Interface mutations in an antibody Fv directed at an ArsR family regulator

The target was a bacterial transcriptional regulator of the ArsR family.

Target sequence: MSDVFSALAHPVRREVLRLLRDGPMTAGALADRFDVAKPTMSRHFAALKDAGLIQAERTGNQIRYRLNVSVAEELMALMMDLFKTTGSSKEVPK

Starting Fv, with VH and VL each numbered sequentially: VH: QVQLVQSGAEVKKPGSSVKVSCKASGYDFEDYSIHWVRQAPGQGLEWIGVIIPFDGDTAYNQKFKGRATITADKSTSTAYMELSSLRSEDTAVYYCARESGLYPIGGAPIAVWGQGTLVTVSS VL: QIQLTQSPSSLSASVGDRVTITCSASSSVDRLYWYQQKPGKAPKAWIYKDKPHDSGVPSRFSGSGSGTDYTLTISSLQPEDFATYYCQQDDDDSVTFGGGTKVEIK

Predicted starting complex, target first:
Amino acid sequence: MSDVFSALAHPVRREVLRLLRDGPMTAGALADRFDVAKPTMSRHFAALKDAGLIQAERTGNQIRYRLNVSVAEELMALMMDLFKTTGSSKEVPK
Amino acid sequence: QVQLVQSGAEVKKPGSSVKVSCKASGYDFEDYSIHWVRQAPGQGLEWIGVIIPFDGDTAYNQKFKGRATITADKSTSTAYMELSSLRSEDTAVYYCARESGLYPIGGAPIAVWGQGTLVTVSS
Amino acid sequence: QIQLTQSPSSLSASVGDRVTITCSASSSVDRLYWYQQKPGKAPKAWIYKDKPHDSGVPSRFSGSGSGTDYTLTISSLQPEDFATYYCQQDDDDSVTFGGGTKVEIK
Repeated sequence: MSDVFSALAHPVRREVLRLLRDGPMTAGALADRFDVAKPTMSRHFAALKDAGLIQAERTGNQIRYRLNVSVAEELMALMMDLFKTTGSSKEVPK
Repeated sequence: QVQLVQSGAEVKKPGSSVKVSCKASGYDFEDYSIHWVRQAPGQGLEWIGVIIPFDGDTAYNQKFKGRATITADKSTSTAYMELSSLRSEDTAVYYCARESGLYPIGGAPIAVWGQGTLVTVSS
Repeated sequence: QIQLTQSPSSLSASVGDRVTITCSASSSVDRLYWYQQKPGKAPKAWIYKDKPHDSGVPSRFSGSGSGTDYTLTISSLQPEDFATYYCQQDDDDSVTFGGGTKVEIK
């Protein structure tokens, strides 16, 4: 989980996650959305993958990336717990 | 304005090392990656590697693995390239260059270049 | 690592001539860039595939090609076009430059 915050701090990495919201994309298609060399993009993908934020799958000669929804949900839960206050609880009776 | 200013020319003996500096200004140093490219006299361009200054992560041309070390100092906005075990074939102008970054989309990946540093390796 | 071979290695042409430079790759390349370098200066980003890098690139420069064969064309050579032109690719997760083509004025 600590690697997640480090990985998210870079603006290119956040934009990669944003692009993946609508479904999986190839490494090439992602790289083409930036004015960044492909070896640099590969280091960004590795950082996101090592943090568990994205998953890679190989289809033929291509690598496709997708969001890791489970990790994103864990992160959101952690952030909500960190900022929770006694008076912020939702009170909706049945 | 975006600028990359490199250290001065160096004369080195075979077997020694050289460390070239690249001082960046006019932008957020951590957010843009720095490449190193060299050009031997009368020859073409040869990529050495790239660094992401934010976390120090690097990728190298396989030819230079084991001899080249690219680093960055965020506190001084300076990138470095060190090349060890120098040979006469390493005589070249060494450039640092910044990627264009997050925006705009579709531009060249290596767009802002330093002035170059001549490294001469001779007995 | 994908190899890029430029042809010719040098050429001499007159102002007004049409100049064509080729870049051949050892395997298929999609991300193909062109740089202009004048003597004593760092390279400048020039063309990405068929599009100029920015508005500073004169319209007489055009790029074309796909797969393994790419060309840079100058439709009417001007005195300021004296330079060396390099192709570059990064599809194999490395940066590879062609050997360059030196354009000289007759």

All structures and binding effects below were computed, and confirming them would take experiments.

1. VH F54Y/E99H/I105Y with VL D93Q was predicted to be a large setback from the parent, the starting Fv. In the parent, VH Glu99 hydrogen-bonded to target Thr40 and the Ala37 backbone, and VL Asp93 to target Ser42. VH Phe54 lay against target Ala9 and His10, while VH Ile105 only grazed target Asp35. The mutant could not be placed reliably on the target, leaving the cause unresolved.

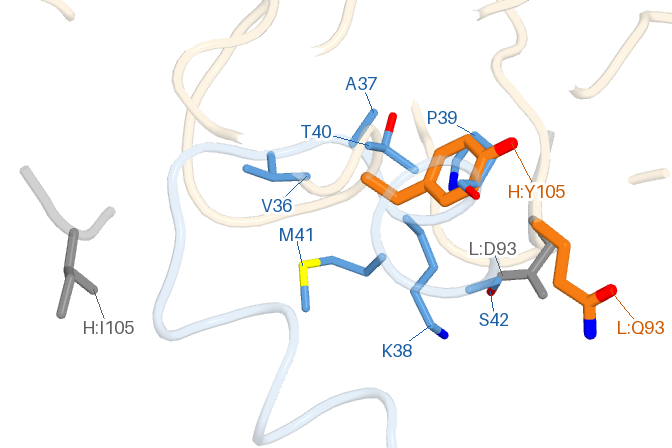
VH I105Y and VL D93Q are overlaid on the parent's pose beside target Val36 to Ser42, with old side chains gray, new ones orange and target residues blue. Dashes in these pictures mark polar contacts in a single prediction; only those that persist from model to model count as bonds in the text.

2. Carrying VH I52V/I105G, the binder was severely impaired in predicted binding. Valine shortened a side chain that had rested on target Thr40 and His44, and glycine removed a peripheral one in CDR-H3. No dependable complex emerged to show which mutation mattered.

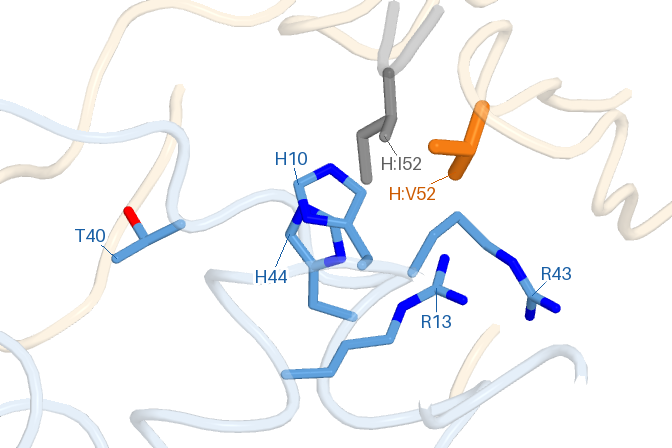
VH I52V is shown among target Thr40, Arg43 and His44.

3. Once VH I52V/F54L was introduced, the Fv became a far weaker binder in the prediction. These CDR-H2 positions had covered target Thr40 and His44, and Ala9 and His10, respectively. The new binding mode was uncertain, although the recurrence of I52V cast suspicion on the shorter valine.

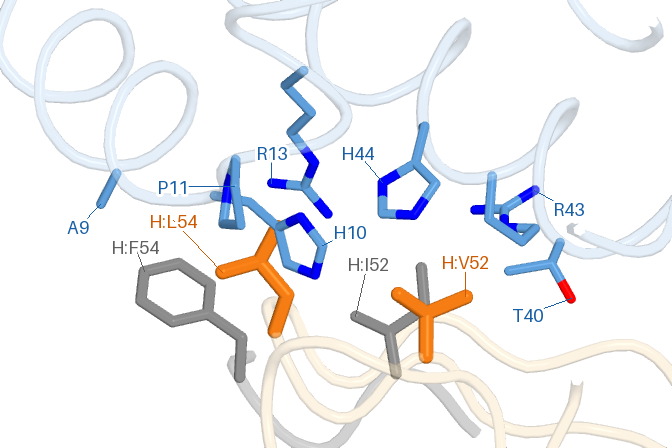
VH I52V/F54L is overlaid on the parent's pose near target Ala9, His10, Thr40 and His44.

4. With VH G107L, the Fv ended up binding better in the model. Glycine at this CDR-H3 position had scarcely reached target Asp35, whereas leucine lay against it and hydrogen-bonded to it through the backbone. Elsewhere, VH Ile52 gained packing with target Arg43 and VH Tyr103 with target Glu15, while VH Ser100 lost its packing with Asp35. Replacing a flexible glycine may have steadied the loop around the aspartate. This design became the parent.

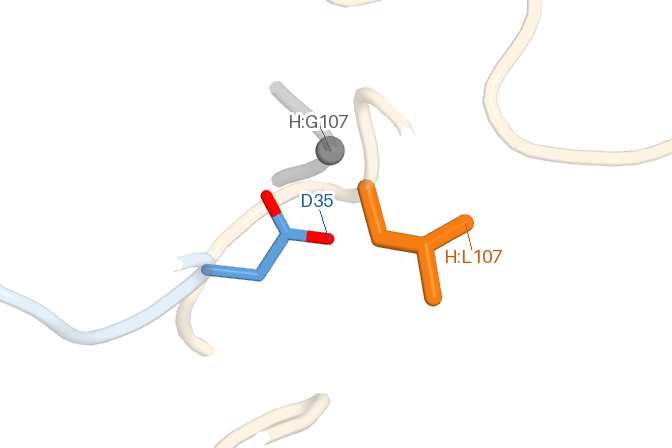
VH G107L is shown beside target Asp35.

5. Against VH D57S/E99W/G101R/P104S, the parent was expected to remain by far the better binder. The mutations removed the VH Asp57 carboxylate that paired with target Arg43 and put a bulky ring in place of the hydrogen-bonding VH Glu99. They also altered VH Gly101, backbone-bonded to target Asp35, and VH Pro104, which leaned on target Arg33 and Phe34. Without a trustworthy mutant complex, the effects could not be separated.

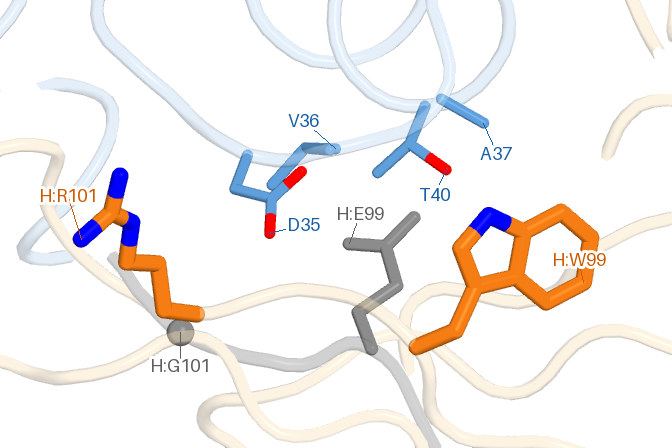
VH E99W/G101R is shown with target Asp35, Val36, Ala37 and Thr40.

6. Checked in silico, VH I52V/L102H looked like a downgrade. VH Val52 still met target Arg43 and His44 but no longer packed against Thr40. VH Leu102 had covered target Pro11 and Val12, whereas histidine made only glancing contacts. Either loss of nonpolar packing could have contributed.

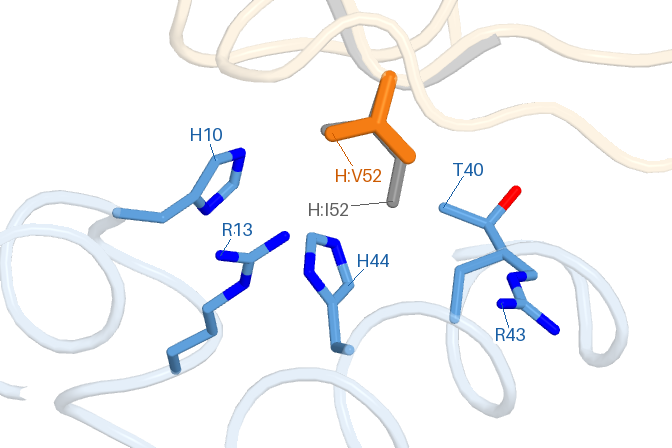
VH I52V is shown near target Thr40, Arg43 and His44.

7. VL V95T was a likely setback for predicted binding. Valine in CDR-L3 had sat against the ring of target Pro39, which threonine hardly touched, and VH Leu107 also lost its packing with target Asp35. Because threonine is similar in size but swaps a methyl for a hydroxyl, the result suggested that Pro39 prefers a nonpolar partner.

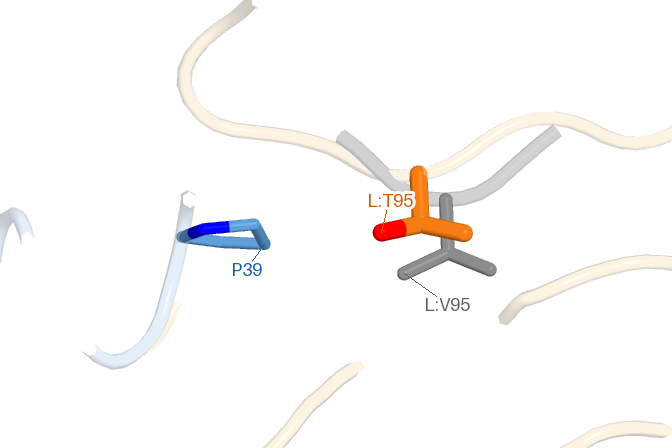
VL V95T is shown next to target Pro39.

8. Carrying VH E99L alone, the binder was greatly impaired in computed binding. At the base of CDR-H3, glutamate had packed against target Val36 and Thr40 while hydrogen-bonding to Thr40 and the Ala37 backbone. A leucine side chain cannot form such bonds, and the mutant found no well-defined position on the target. This single mutation pointed to the carboxylate as an anchor at the start of the target helix.

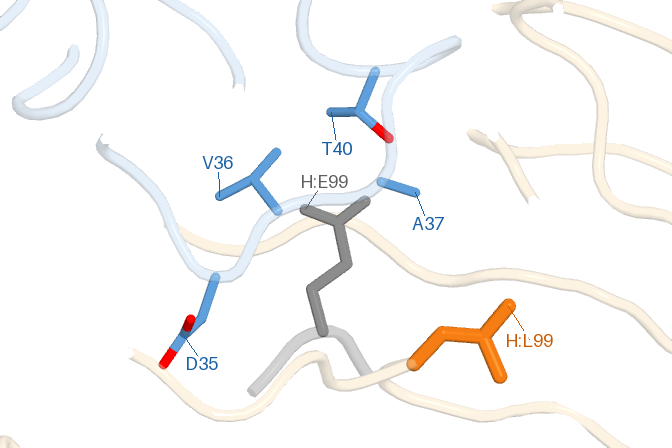
VH E99L is overlaid on the parent's pose near target Val36, Ala37 and Thr40.

9. Once VH D57W/E99M was introduced, predicted binding became much weaker. Hydrophobic side chains replaced both the salt-bridge partner of target Arg43 and the hydrogen-bond partner of target Ala37 and Thr40. The complex could not be modelled with confidence. Given design 8, losing VH Glu99 may have been enough, so little could be inferred about the tryptophan.

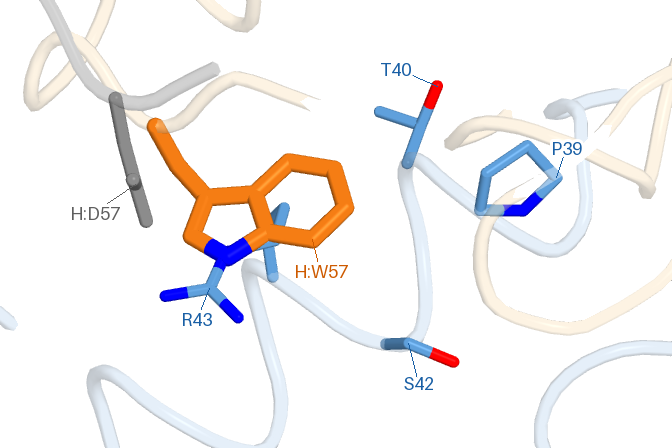
VH D57W is overlaid on the parent's pose near target Pro39, Thr40, Ser42 and Arg43.

10. As for VH E30S, the Fv was predicted to bind about as well as before. Glutamate and serine alike only brushed target His10, consistent with a CDR-H1 position at the rim where charge mattered little. The mutation was not kept.

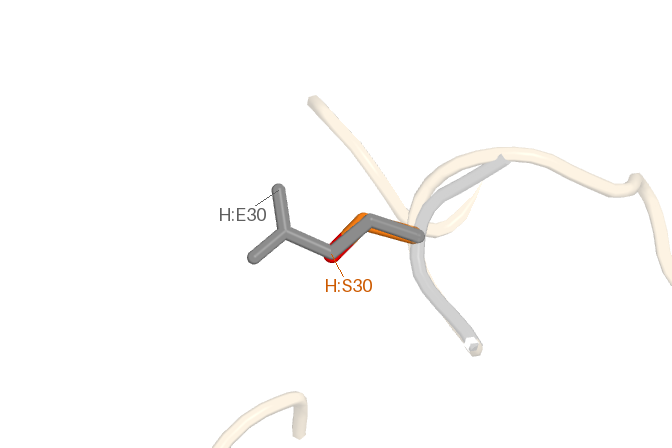
VH E30S is shown with no target residue close enough to be drawn.

11. With VH S33A/Y103F/I105G/L107R in place, the design was expected to outperform the parent. VH Ala33 packed against target Thr40, which serine had only skimmed, and VH Phe103 added target Phe34 to the existing Glu15 contact. Both mutations removed a hydroxyl, plausibly favoring closer nonpolar contact. VH Gly105 and Arg107 preserved the backbone hydrogen bonds to target Asp35, although the leucine's packing there was lost, as was that of VH Phe54 with target Ser6. No mutation could be credited individually, and all four passed into the new parent.

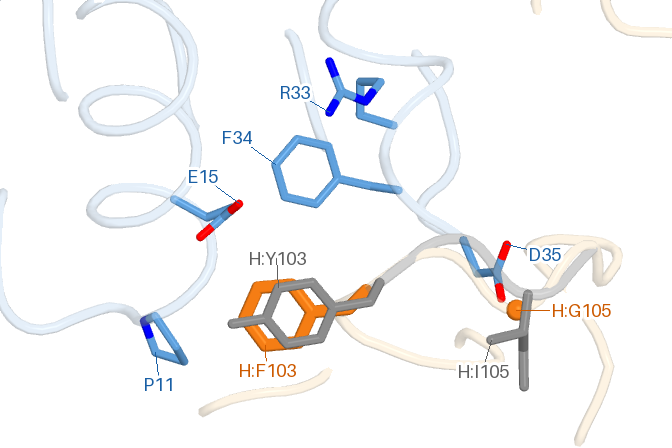
VH Y103F/I105G is shown with target Pro11, Glu15, Phe34 and Asp35.

12. Checked in silico, VH D57F/T58E looked like a wash. VH Phe57 gave up the salt bridge to target Arg43 but lay against both Arg43 and Ala47, and the VH Glu58 backbone gained a hydrogen bond to that arginine. VH Phe103 picked up target Pro11, while VH Gly101 lost its backbone bond to target Asp35. The gains may have offset the losses, and the parent was retained.

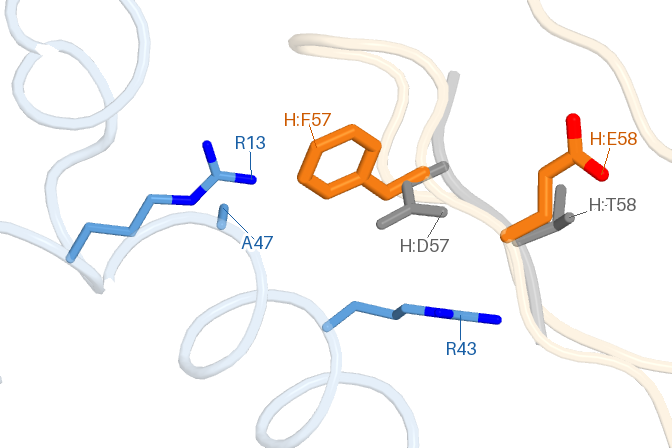
VH D57F/T58E is shown with target Arg13, Arg43 and Ala47.

13. VH P109G was predicted to make little difference. Proline had rested on target Val36 and Ala37, and glycine made no lasting contact. Nearby, however, VH Glu99 gained packing with target Ala37 and VL Asp90 with target Pro39, which perhaps compensated. VH Phe103 took over target Pro11 from VH Leu102, and VL Arg31 lost its bond to the target Ala31 backbone. The parent kept its proline.

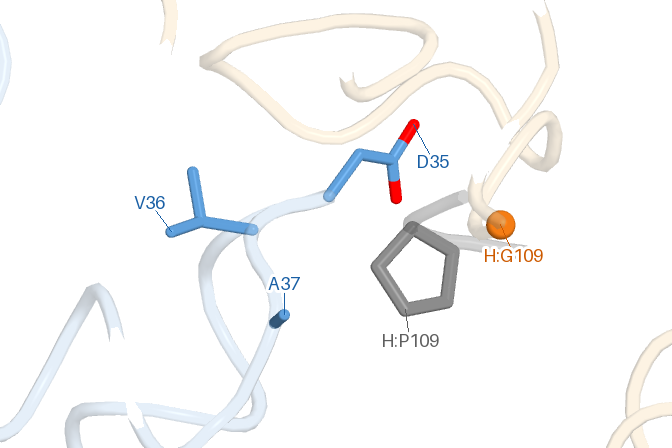
VH P109G is shown beside target Asp35, Val36 and Ala37.

14. Carrying VH D31S/D55N and VL D93L/V95I, the binder was strongly impaired in modelled binding. VH Ser31 kept a backbone bond to target His10 but lost the packing with Pro11. Neutral VH Asn55 lost the salt bridge to target Arg13, which paired with VH Asp57 instead. VL Leu93 traded a hydrogen bond to target Ser42 for packing against Lys38 and Ser42, and VL Ile95 stayed on target Pro39. The lost polar interactions offered a plausible explanation, though none was tested separately.

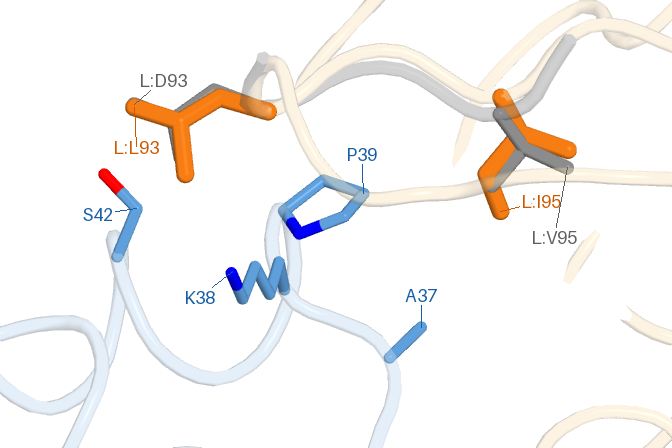
VL D93L/V95I is shown with target Lys38, Pro39 and Ser42.

15. Once VH G101N and VL R31F/D91P/D93F were introduced, the Fv became a much poorer predicted binder. VL Arg31 had formed a salt bridge with target Asp32 and bonded to the Ala31 and Val36 backbones, while VL Asp93 bonded to target Ser42. Phenylalanine could fill neither role. The other mutations risked disturbing the backbone bonds from VL Asp91 to target Lys38 and from VH Gly101 to target Asp35, but no reliable structure was available to check this.

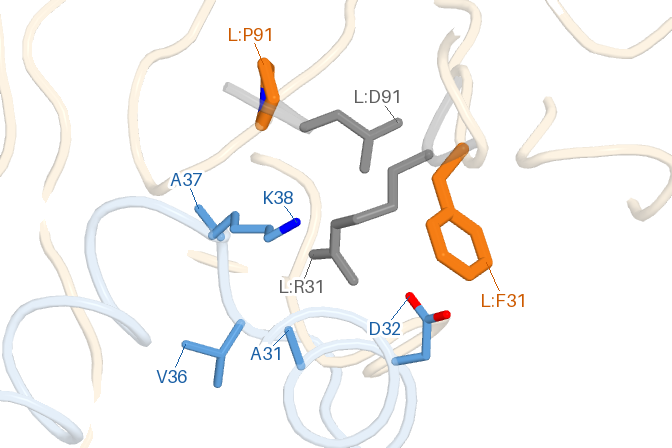
VL R31F/D91P is overlaid on the parent's pose near target Ala31, Asp32, Val36 and Lys38.

16. As for VH E99L/L102I/P104A/P109Y, the Fv ended up binding far worse in the calculation. Besides repeating E99L, the design changed CDR-H3 residues that had contacted target Pro11, Val12, Arg33, Val36 and Ala37. Its placement on the target was unresolved, as with E99L alone, so the other three mutations could not be judged.

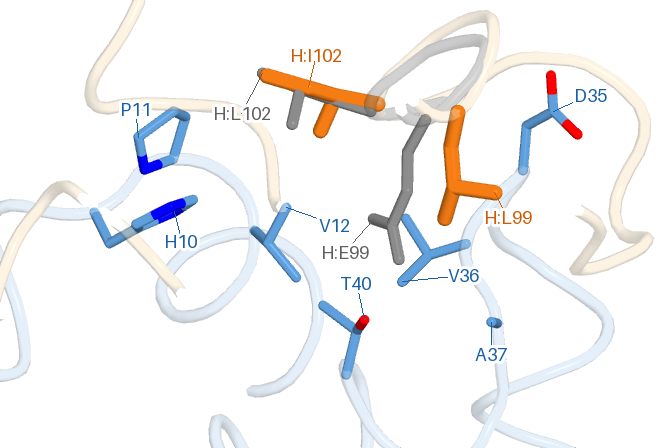
VH E99L/L102I is shown with target Pro11, Val12, Val36, Ala37 and Thr40.

17. With VH F54L/P104R in place, the design was expected to outperform the parent. VH Leu54 preserved the packing against target Ala9 and His10, suggesting that an aromatic ring was unnecessary there. VH Arg104 only grazed target Arg33 and Asp35, whereas proline had packed against Arg33. VH Phe103 spread onto target Pro11 and Val12 as VH Leu102 left Pro11, and the bonds from VH Gly101 to target Asp35 and from VL Arg31 to target Ala31 disappeared. Repacking of CDR-H3 may have helped, but the contacts did not clearly explain the gain. Both mutations were kept.

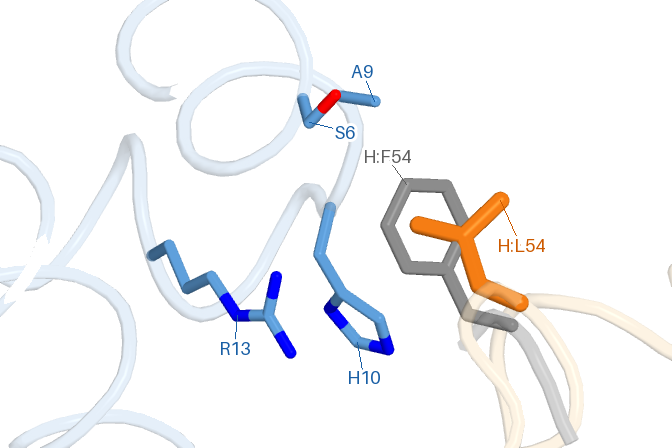
VH F54L is shown with target Ser6, Ala9, His10 and Arg13.

Design 17 was the best overall, with a confidently modelled interface and far better predicted binding than the starting Fv. It carried VH S33A/F54L/Y103F/P104R/I105G/G107R and an unchanged VL.

Final sequence: VH: QVQLVQSGAEVKKPGSSVKVSCKASGYDFEDYAIHWVRQAPGQGLEWIGVIIPLDGDTAYNQKFKGRATITADKSTSTAYMELSSLRSEDTAVYYCARESGLFRGGRAPIAVWGQGTLVTVSS VL: QIQLTQSPSSLSASVGDRVTITCSASSSVDRLYWYQQKPGKAPKAWIYKDKPHDSGVPSRFSGSGSGTDYTLTISSLQPEDFATYYCQQDDDDSVTFGGGTKVEIK

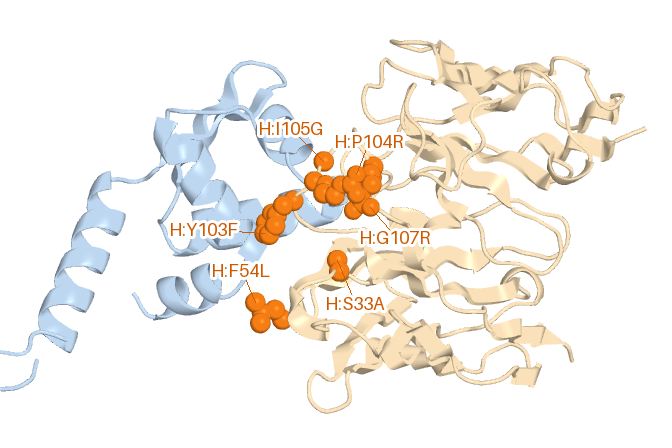
The final complex is shown with the target pale blue, the binder pale orange and side chains that differ from the start as orange spheres.

The predictions favored a binder that met the target's Asp35 to Arg43 stretch with well-placed polar groups. The clearest requirement was glutamate at VH 99, bonding to target Ala37 and Thr40. CDR-H3 held target Asp35 through the backbone at VH 102, 105 and 107. At VH 107, leucine was favored over glycine, and arginine formed a salt bridge with Asp35 in the final model. Combined mutations gave less direct support for keeping VH Asp55 opposite target Arg13, VL Arg31 opposite target Asp32 and VL Asp93 opposite target Ser42.

Around these polar contacts, the predictions favored nonpolar side chains, most directly VL Val95 on target Pro39. The best design also placed VH Ile52 and Ala33 on target Thr40, VH Leu54 on target Ala9 and His10, and VH Leu102 and Phe103 over the patch formed by target Pro11, Val12 and Phe34. VH 30 and 109 tolerated smaller residues, and VH 57 accepted phenylalanine alongside T58E. The changes to avoid were replacing VH Glu99, making VL 95 polar and, less certainly, shortening VH Ile52 or removing several charged contacts at once.